The target is a pectinesterase inhibitor domain-containing protein from Eucalyptus.

Target sequence: MLNVTTAEAADTLSYIKALVKRKVDPAEAKPLEYCAGLYSPMARLTLPLAAKALIQGRYRFADYRLAEAAMQPPTCEGRFGGAVESPLTDRNVLAHDLCAVSMDIVNQLMKG

Starting minibinder: MSPHLKKLFKRLKRFVKRYKNNPKIINVLEKRVKKILRRSKGKKFADLRKMLRKLLKVIKKVQAAA

Computed backbone of the complex, before any changes:
């Protein structure tokens, strides 16, 4: 599940970067740039660290990294508001819930 | 359904098939899919719901064969 979640986060990061390139209005570009700053370390560092911890059998550390990752999509979504509707709402829900199901699976592994 | 969601569906389908003989893992995924479907209403989630319903059919097929 962690490889699926990492791929989704990376795809969403690429999607955000493509959207930023197309926006001329700072009111639209600034929230997207903020979200790229959240998804980049999530996809490139936080989720890979969770995967490494899982391979090592360090389930509590994997769970901690997944919880950290799970906070990034809602934080991104919350940056949009007022005059700008989020173009990322479905992707943010999906990325968050993939982190959450990955945590659910890690918890099953801890129970044996 | 968008090309992004088609790719994701294929990855999730492979995951379900790989763990078809582990009902604890498959049941956890099923519960999460159902939760997303309940909470993701409206036009902006239409493609996501379509993908998740297809995935739920794959999950139920694996559970019935187990």
């Amino acid at each position: 599940m962690l490889n699926v979640t990492t791929a989704e986060a990376a795809d969403t990061l690429s999607y955000i970067k493509a959207l930023v390139k197309r926006k001329v209005d700072p009111a639209e570009a600034k929230p997207l740039e903020y979200c790229a700053g959240l998804y980049s370390p999530m996809a490139r560092l936080t989720l890979p660290l969770a995967a490494k911890a899982l391979i090592q059998g360090r389930y509590r550390f994997a769970d901690y990294r997944l919880a950290e990752a799970a906070m990034q999509p809602p934080t991104c979504e919350g940056r949009f508001g007022g005059a700008v509707e989020s173009p990322l709402t479905d992707r943010n829900v999906l990325a968050h819930d993939l982190c959450a199901v990955s945590m659910d699976i890690v918890n099953q592994l801890m129970k044996g | 359904m968008s090309p992004h969601l088609k790719k994701l569906f294929k990855r999730l389908k492979r995951f379900v098939k790989r763990y078809k003989n582990n009902p604890k893992i498959i049941n956890v995924l099923e519960k999460r899919v159902k939760k997303i479907l309940r909470r993701s209403k409206g036009k902006k989630f239409a493609d996501l719901r379509k993908m998740l319903r297809k995935l739920l059919k794959v999950i139920k097929k694996v559970q019935a064969a187990a």

All structures and outcomes here are computed predictions, and real binding may differ.

## Arg18Lys, Asn21Gly, Val28Ile and Leu48Lys

This variant, set against the starting design, is predicted to be a far weaker binder. Binder positions 18 and 21 have no steady contact before or after, while Ile28 adds the target's Ile105 to valine's contacts. Lys48 trades leucine's packing against target Leu94 for a salt bridge to target Asp97, which the binder's Arg32 loses. Competition for that aspartate may hurt, but no replacement is isolated. The start remains the running best.

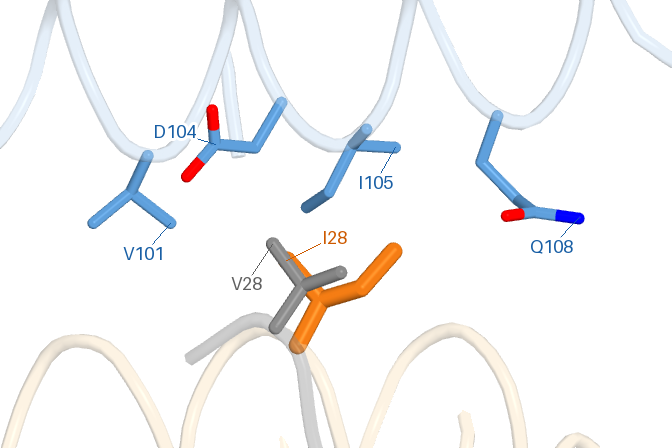
Val28Ile, with the old side chain in gray, the new in orange, and target Val101, Asp104, Ile105 and Gln108 in blue. Only one of the repeated predictions is pictured each time, with dashes for its possible hydrogen bonds; the text follows the consensus of the predictions, so the two can differ.

## Phe45His

The prediction for Phe45His is a large impairment. In the binder's loop, Phe45 rests against target Thr89, Asp90 and Val93. Histidine offers only a hydrogen bond to Asp90, probably a poor exchange for that nonpolar cover.

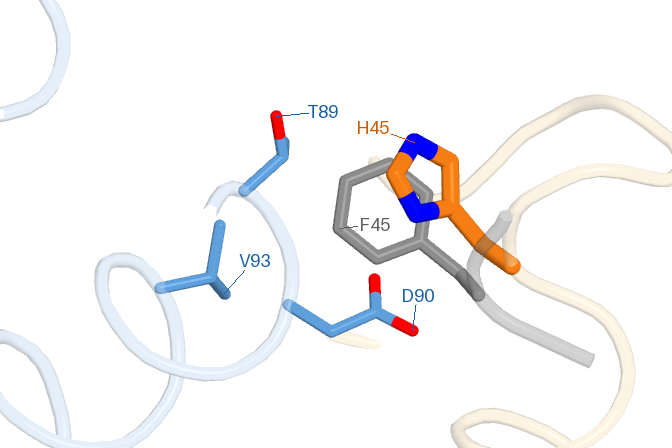
Phe45His beside target Thr89, Asp90 and Val93.

## Phe45Pro

When Phe45Pro is introduced, the modelled complex is much weaker. The binder cannot be placed reliably, so its new contacts are unknown. Proline removes the aromatic ring and restricts the backbone, which may distort the loop.

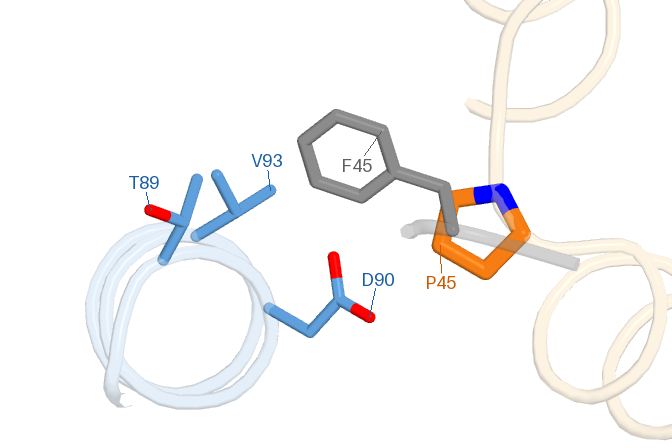
Phe45Pro with target Thr89, Asp90 and Val93.

## Phe45Leu

On this prediction, Phe45Leu would leave binding about the same. Leucine keeps the packing against target Thr89 and Asp90, while the binder's Leu48 takes over the contact with target Val93. An aromatic ring therefore seems dispensable. With no clear gain, the running best keeps Phe45.

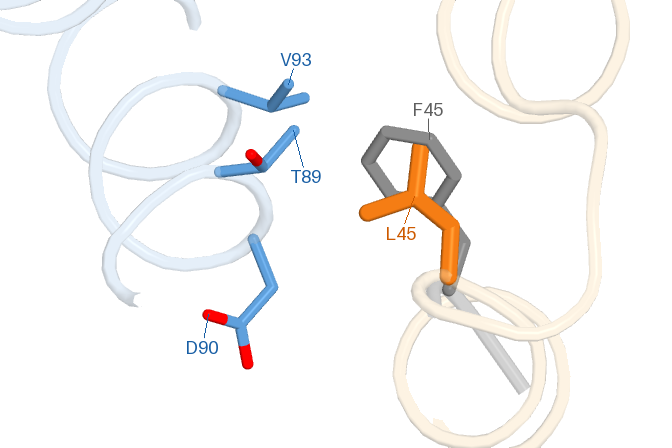
Phe45Leu near target Thr89, Asp90 and Val93.

## Leu8Met, Ile25Val, Val28Phe and Phe45Ile

Set against the running best, this variant is expected to bind far more weakly. The original side chains meet target Leu94, Ile105, Asp104 and Gln108, and the patch around Asp90. With all these sites altered, no dependable binding arrangement emerges, and the loss cannot be traced to one replacement.

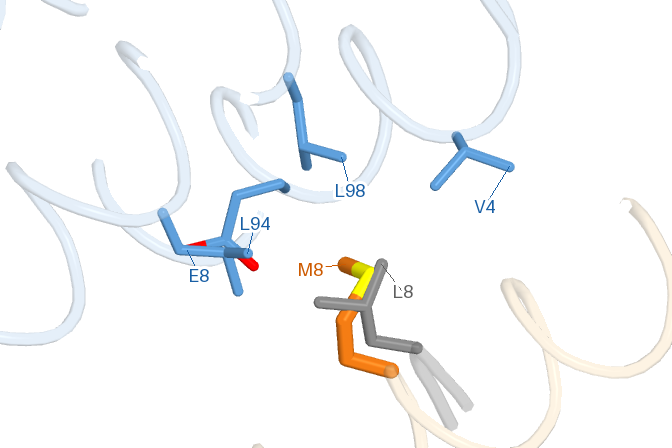
Leu8Met with target Val4, Glu8, Leu94 and Leu98.

## Val28Ile

Val28Ile alone is a predicted improvement. On the binder's second helix, valine touches target Asp104 and Gln108. Isoleucine keeps those contacts and reaches target Ile105, so its extra carbon probably adds useful hydrophobic packing. The first variant's loss thus seems to involve its other replacements. Val28Ile is carried forward in the new running best.

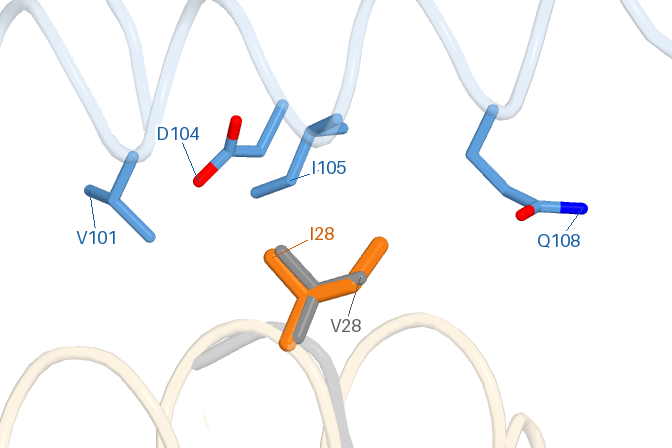
Val28Ile beside target Val101, Asp104, Ile105 and Gln108.

## Phe15Ile, Arg32Tyr, Lys44Tyr and Phe45Lys

When these replacements are introduced, the computed complex is far weaker. The binder's Arg32 forms salt bridges with target Asp97 and Asp104, whereas tyrosine packs nearby and hydrogen-bonds to Asp104 without supplying a charge. Binder Lys45 swaps packing for a backbone hydrogen bond to target Asp90, Ile15 shifts from target Ile105 to Val4, and Tyr44 gains target Asp90. The lost salt bridges are a plausible cause, though not an isolated one.

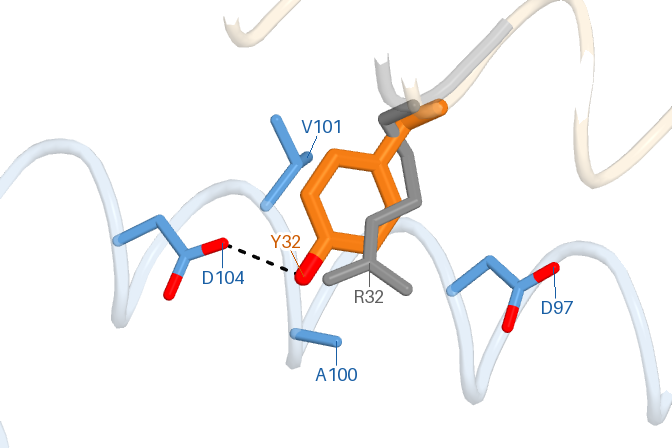
Arg32Tyr with target Asp97, Ala100, Val101 and Asp104.

## His4Tyr, Leu8His, Ile28Lys and Lys44His

On this prediction, these replacements would make binding much weaker. The binder's position becomes uncertain, leaving only the old contacts to reason from. Polar groups replace the hydrocarbon facing target Leu94 and Ile105, and the histidine that hydrogen-bonds to target Glu8 and Arg91 is gone. Any of these could contribute, as could the change beside target Thr89.

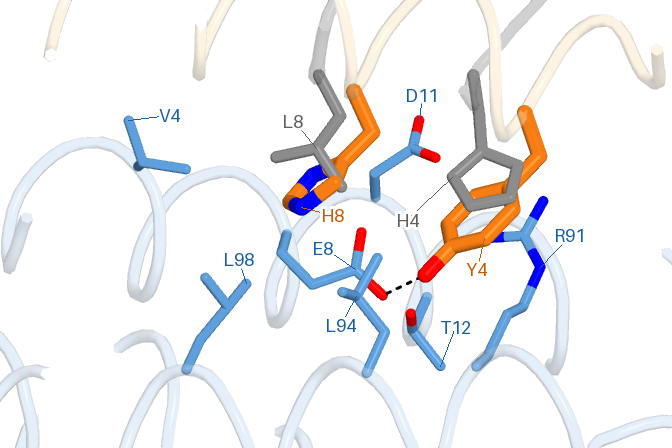
His4Tyr and Leu8His with target residues including Glu8, Asp11, Arg91 and Leu94.

## Lys6Arg

The Lys6Arg variant, set against the running best, is predicted to be a roughly equivalent binder. Neither side chain makes steady contact with the target from this spot on the first helix, and the positive charge is preserved. Lys6 stays.

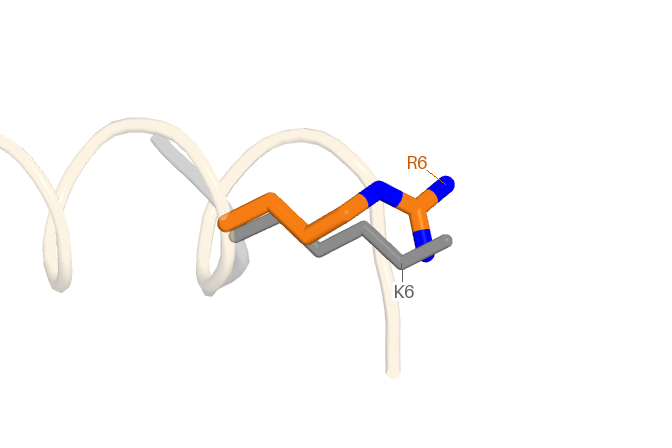
Lys6Arg, with no target residue close enough to draw.

## Ile36Ala

For Ile36Ala, the forecast is a large impairment. Ile36, on the binder's second helix, lies against target Asp97, which alanine only grazes. A turn away, the binder's Arg32 loses its packing and salt bridge with Asp97, suggesting that isoleucine's bulk helps hold the charged pair together.

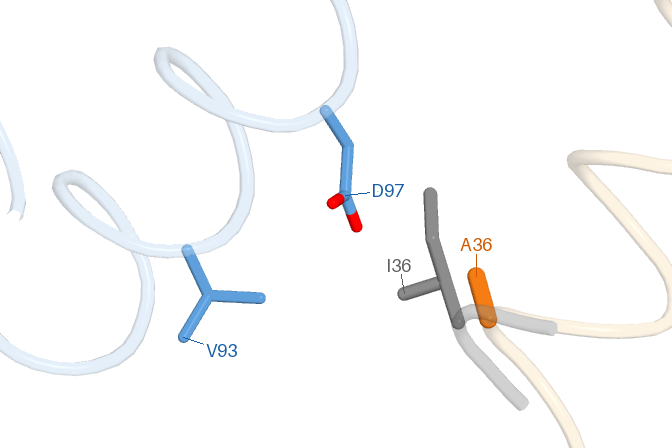
Ile36Ala near target Val93 and Asp97.

## Ile25Thr

When Ile25Thr is introduced, the predicted complex is much weaker. Isoleucine on the second helix meets target Ile105, but threonine hardly reaches it, and the binder's Phe15 also loses touch with it. These contacts may not be the whole explanation: a smaller, polar side chain could also unsettle the binder's own helix packing.

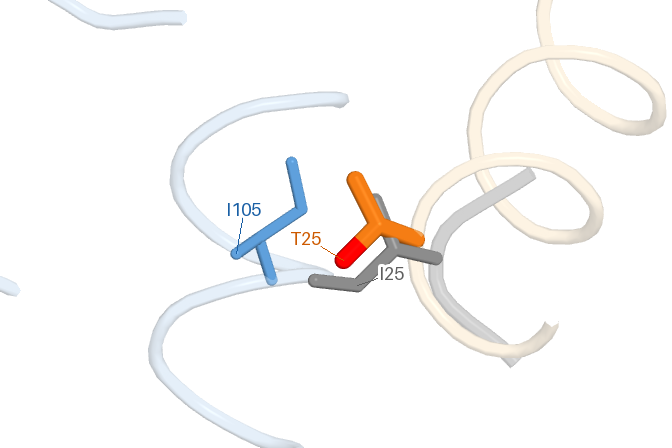
Ile25Thr beside target Ile105.

## Ile28Gly

On this prediction, Ile28Gly would weaken binding greatly. No trustworthy placement is found for the binder. Glycine removes the side chain that covers target Asp104, Ile105 and Gln108, and its flexibility may also loosen the second helix.

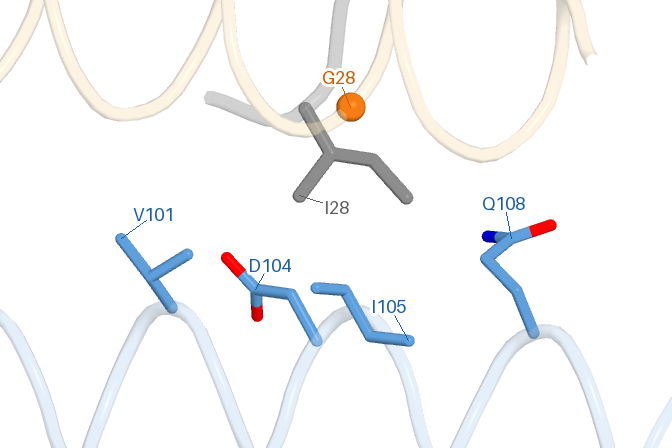
Ile28Gly with target Val101, Asp104, Ile105 and Gln108.

## Leu8Tyr

Compared with the running best, the Leu8Tyr variant is modelled as a far weaker binder. Leu8, on the binder's first helix, makes a hydrophobic contact with target Leu94. Tyrosine may be too bulky or too polar for this space, though the complex is too uncertain to show which.

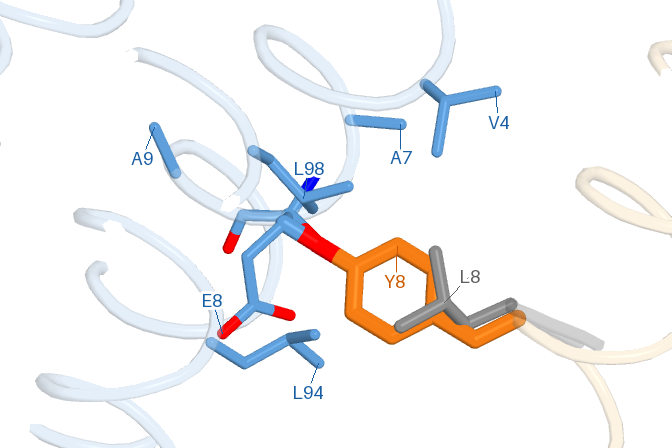
Leu8Tyr with target residues including Val4, Glu8, Leu94 and Leu98.

## Arg32Phe

Arg32Phe brings a large predicted impairment. Arginine lies across target Val101 and pairs with target Asp97 and Asp104. Phenylalanine's contacts cannot be read reliably, but it has no charge to offer. Together with the earlier tyrosine variant, this suggests that a ring cannot replace a positive side chain at this acidic patch.

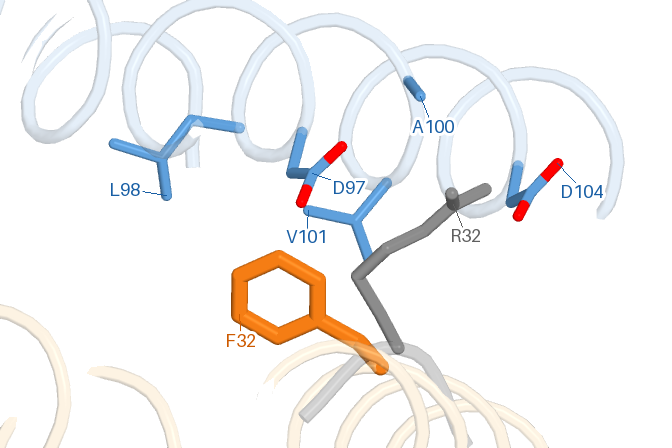
Arg32Phe with target Asp97, Leu98, Ala100, Val101 and Asp104.

## Lys17Leu, Asn21Asp, Phe45Leu and Leu48Met

When these replacements are introduced, the complex is predicted to be tighter, and all four enter the running best. On the binder's third helix, Met48 keeps leucine's contact with target Leu94 and adds Asp90 and Val93. Binder Leu45 still covers target Thr89 and Asp90, while positions 17 and 21 remain without steady contacts. New salt bridges join binder Lys7 to target Asp11 and binder Lys44 to target Glu85.

Flexible methionine may complement the smaller residue at 45, but no variant isolates it. The gain comes even though binder Phe15 and Ile25 lose contact with target Ile105, so those contacts appear dispensable.

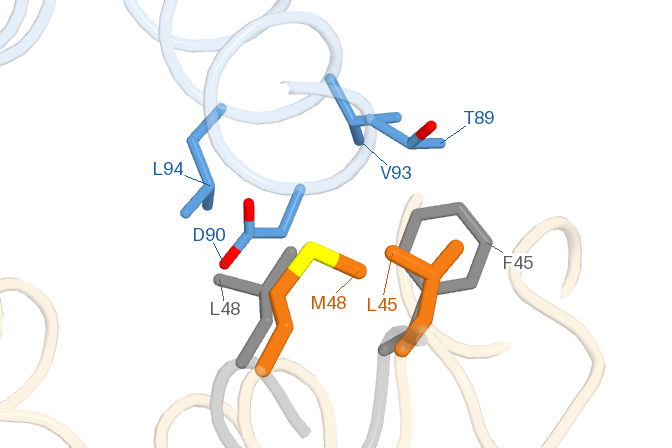
Phe45Leu and Leu48Met beside target Thr89, Asp90, Val93 and Leu94.

## His4Asp

On this prediction, His4Asp would make binding far weaker. Early in the binder's first helix, His4 hydrogen-bonds to target Glu8 and leans against target Arg91. The variant has no convincing bound position, perhaps because target Glu8 and nearby Asp11 repel the new negative charge. His4 stays.

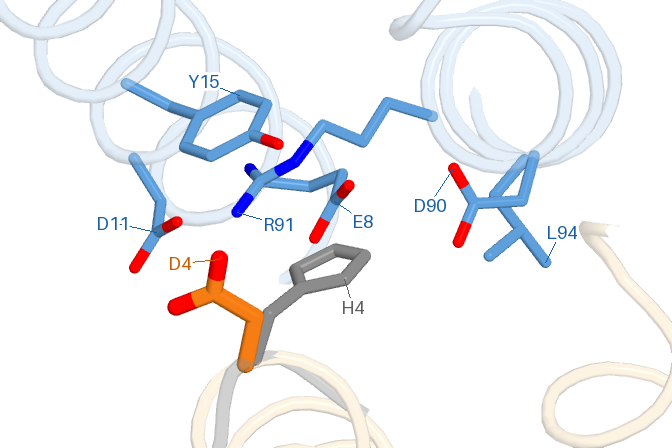
His4Asp laid onto the earlier design's pose, with target residues including Glu8, Asp11, Asp90 and Arg91.

## What this target wants

The best design overall carries Lys17Leu, Asn21Asp, Val28Ile, Phe45Leu and Leu48Met. It is predicted to bind better than the start, and its interface is modelled with confidence.

Final sequence: MSPHLKKLFKRLKRFVLRYKDNPKIINILEKRVKKILRRSKGKKLADMRKMLRKLLKVIKKVQAAA

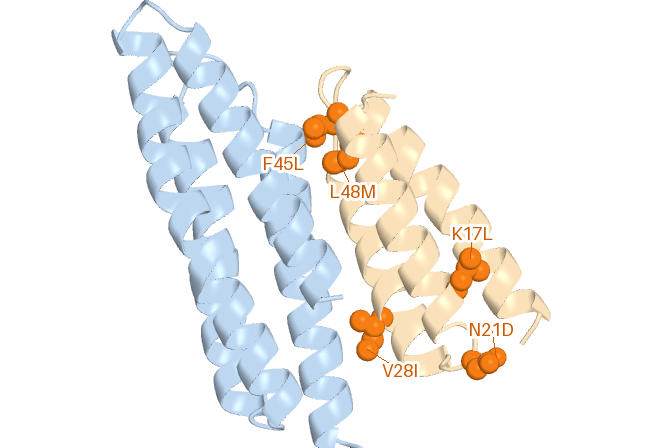
The final complex, with the target in pale blue, the binder in pale orange, and side chains that differ from the start as orange spheres.

The predictions favor a binder that combines well-sized hydrophobic side chains with positive charges facing the target's acids. On the second helix, that means Arg32 between target Asp97 and Asp104, the bulk of Ile36 beside it, Ile28 reaching target Ile105, and a nonpolar Ile25. On the first helix, they favor His4 against target Glu8 and Arg91, and Leu8 against target Leu94.

The target's patch from Thr89 to Leu94 is best served by phenylalanine or leucine at binder position 45 and a nonpolar residue at 48, with Met48 supported only as part of a combination. Binder Lys7 and Lys44 add salt bridges in the final model, though neither is tested alone.

The predictions argue against an acid at binder position 4, tyrosine at 8, threonine at 25, glycine at 28, an aromatic ring at 32, alanine at 36, and histidine or proline at 45.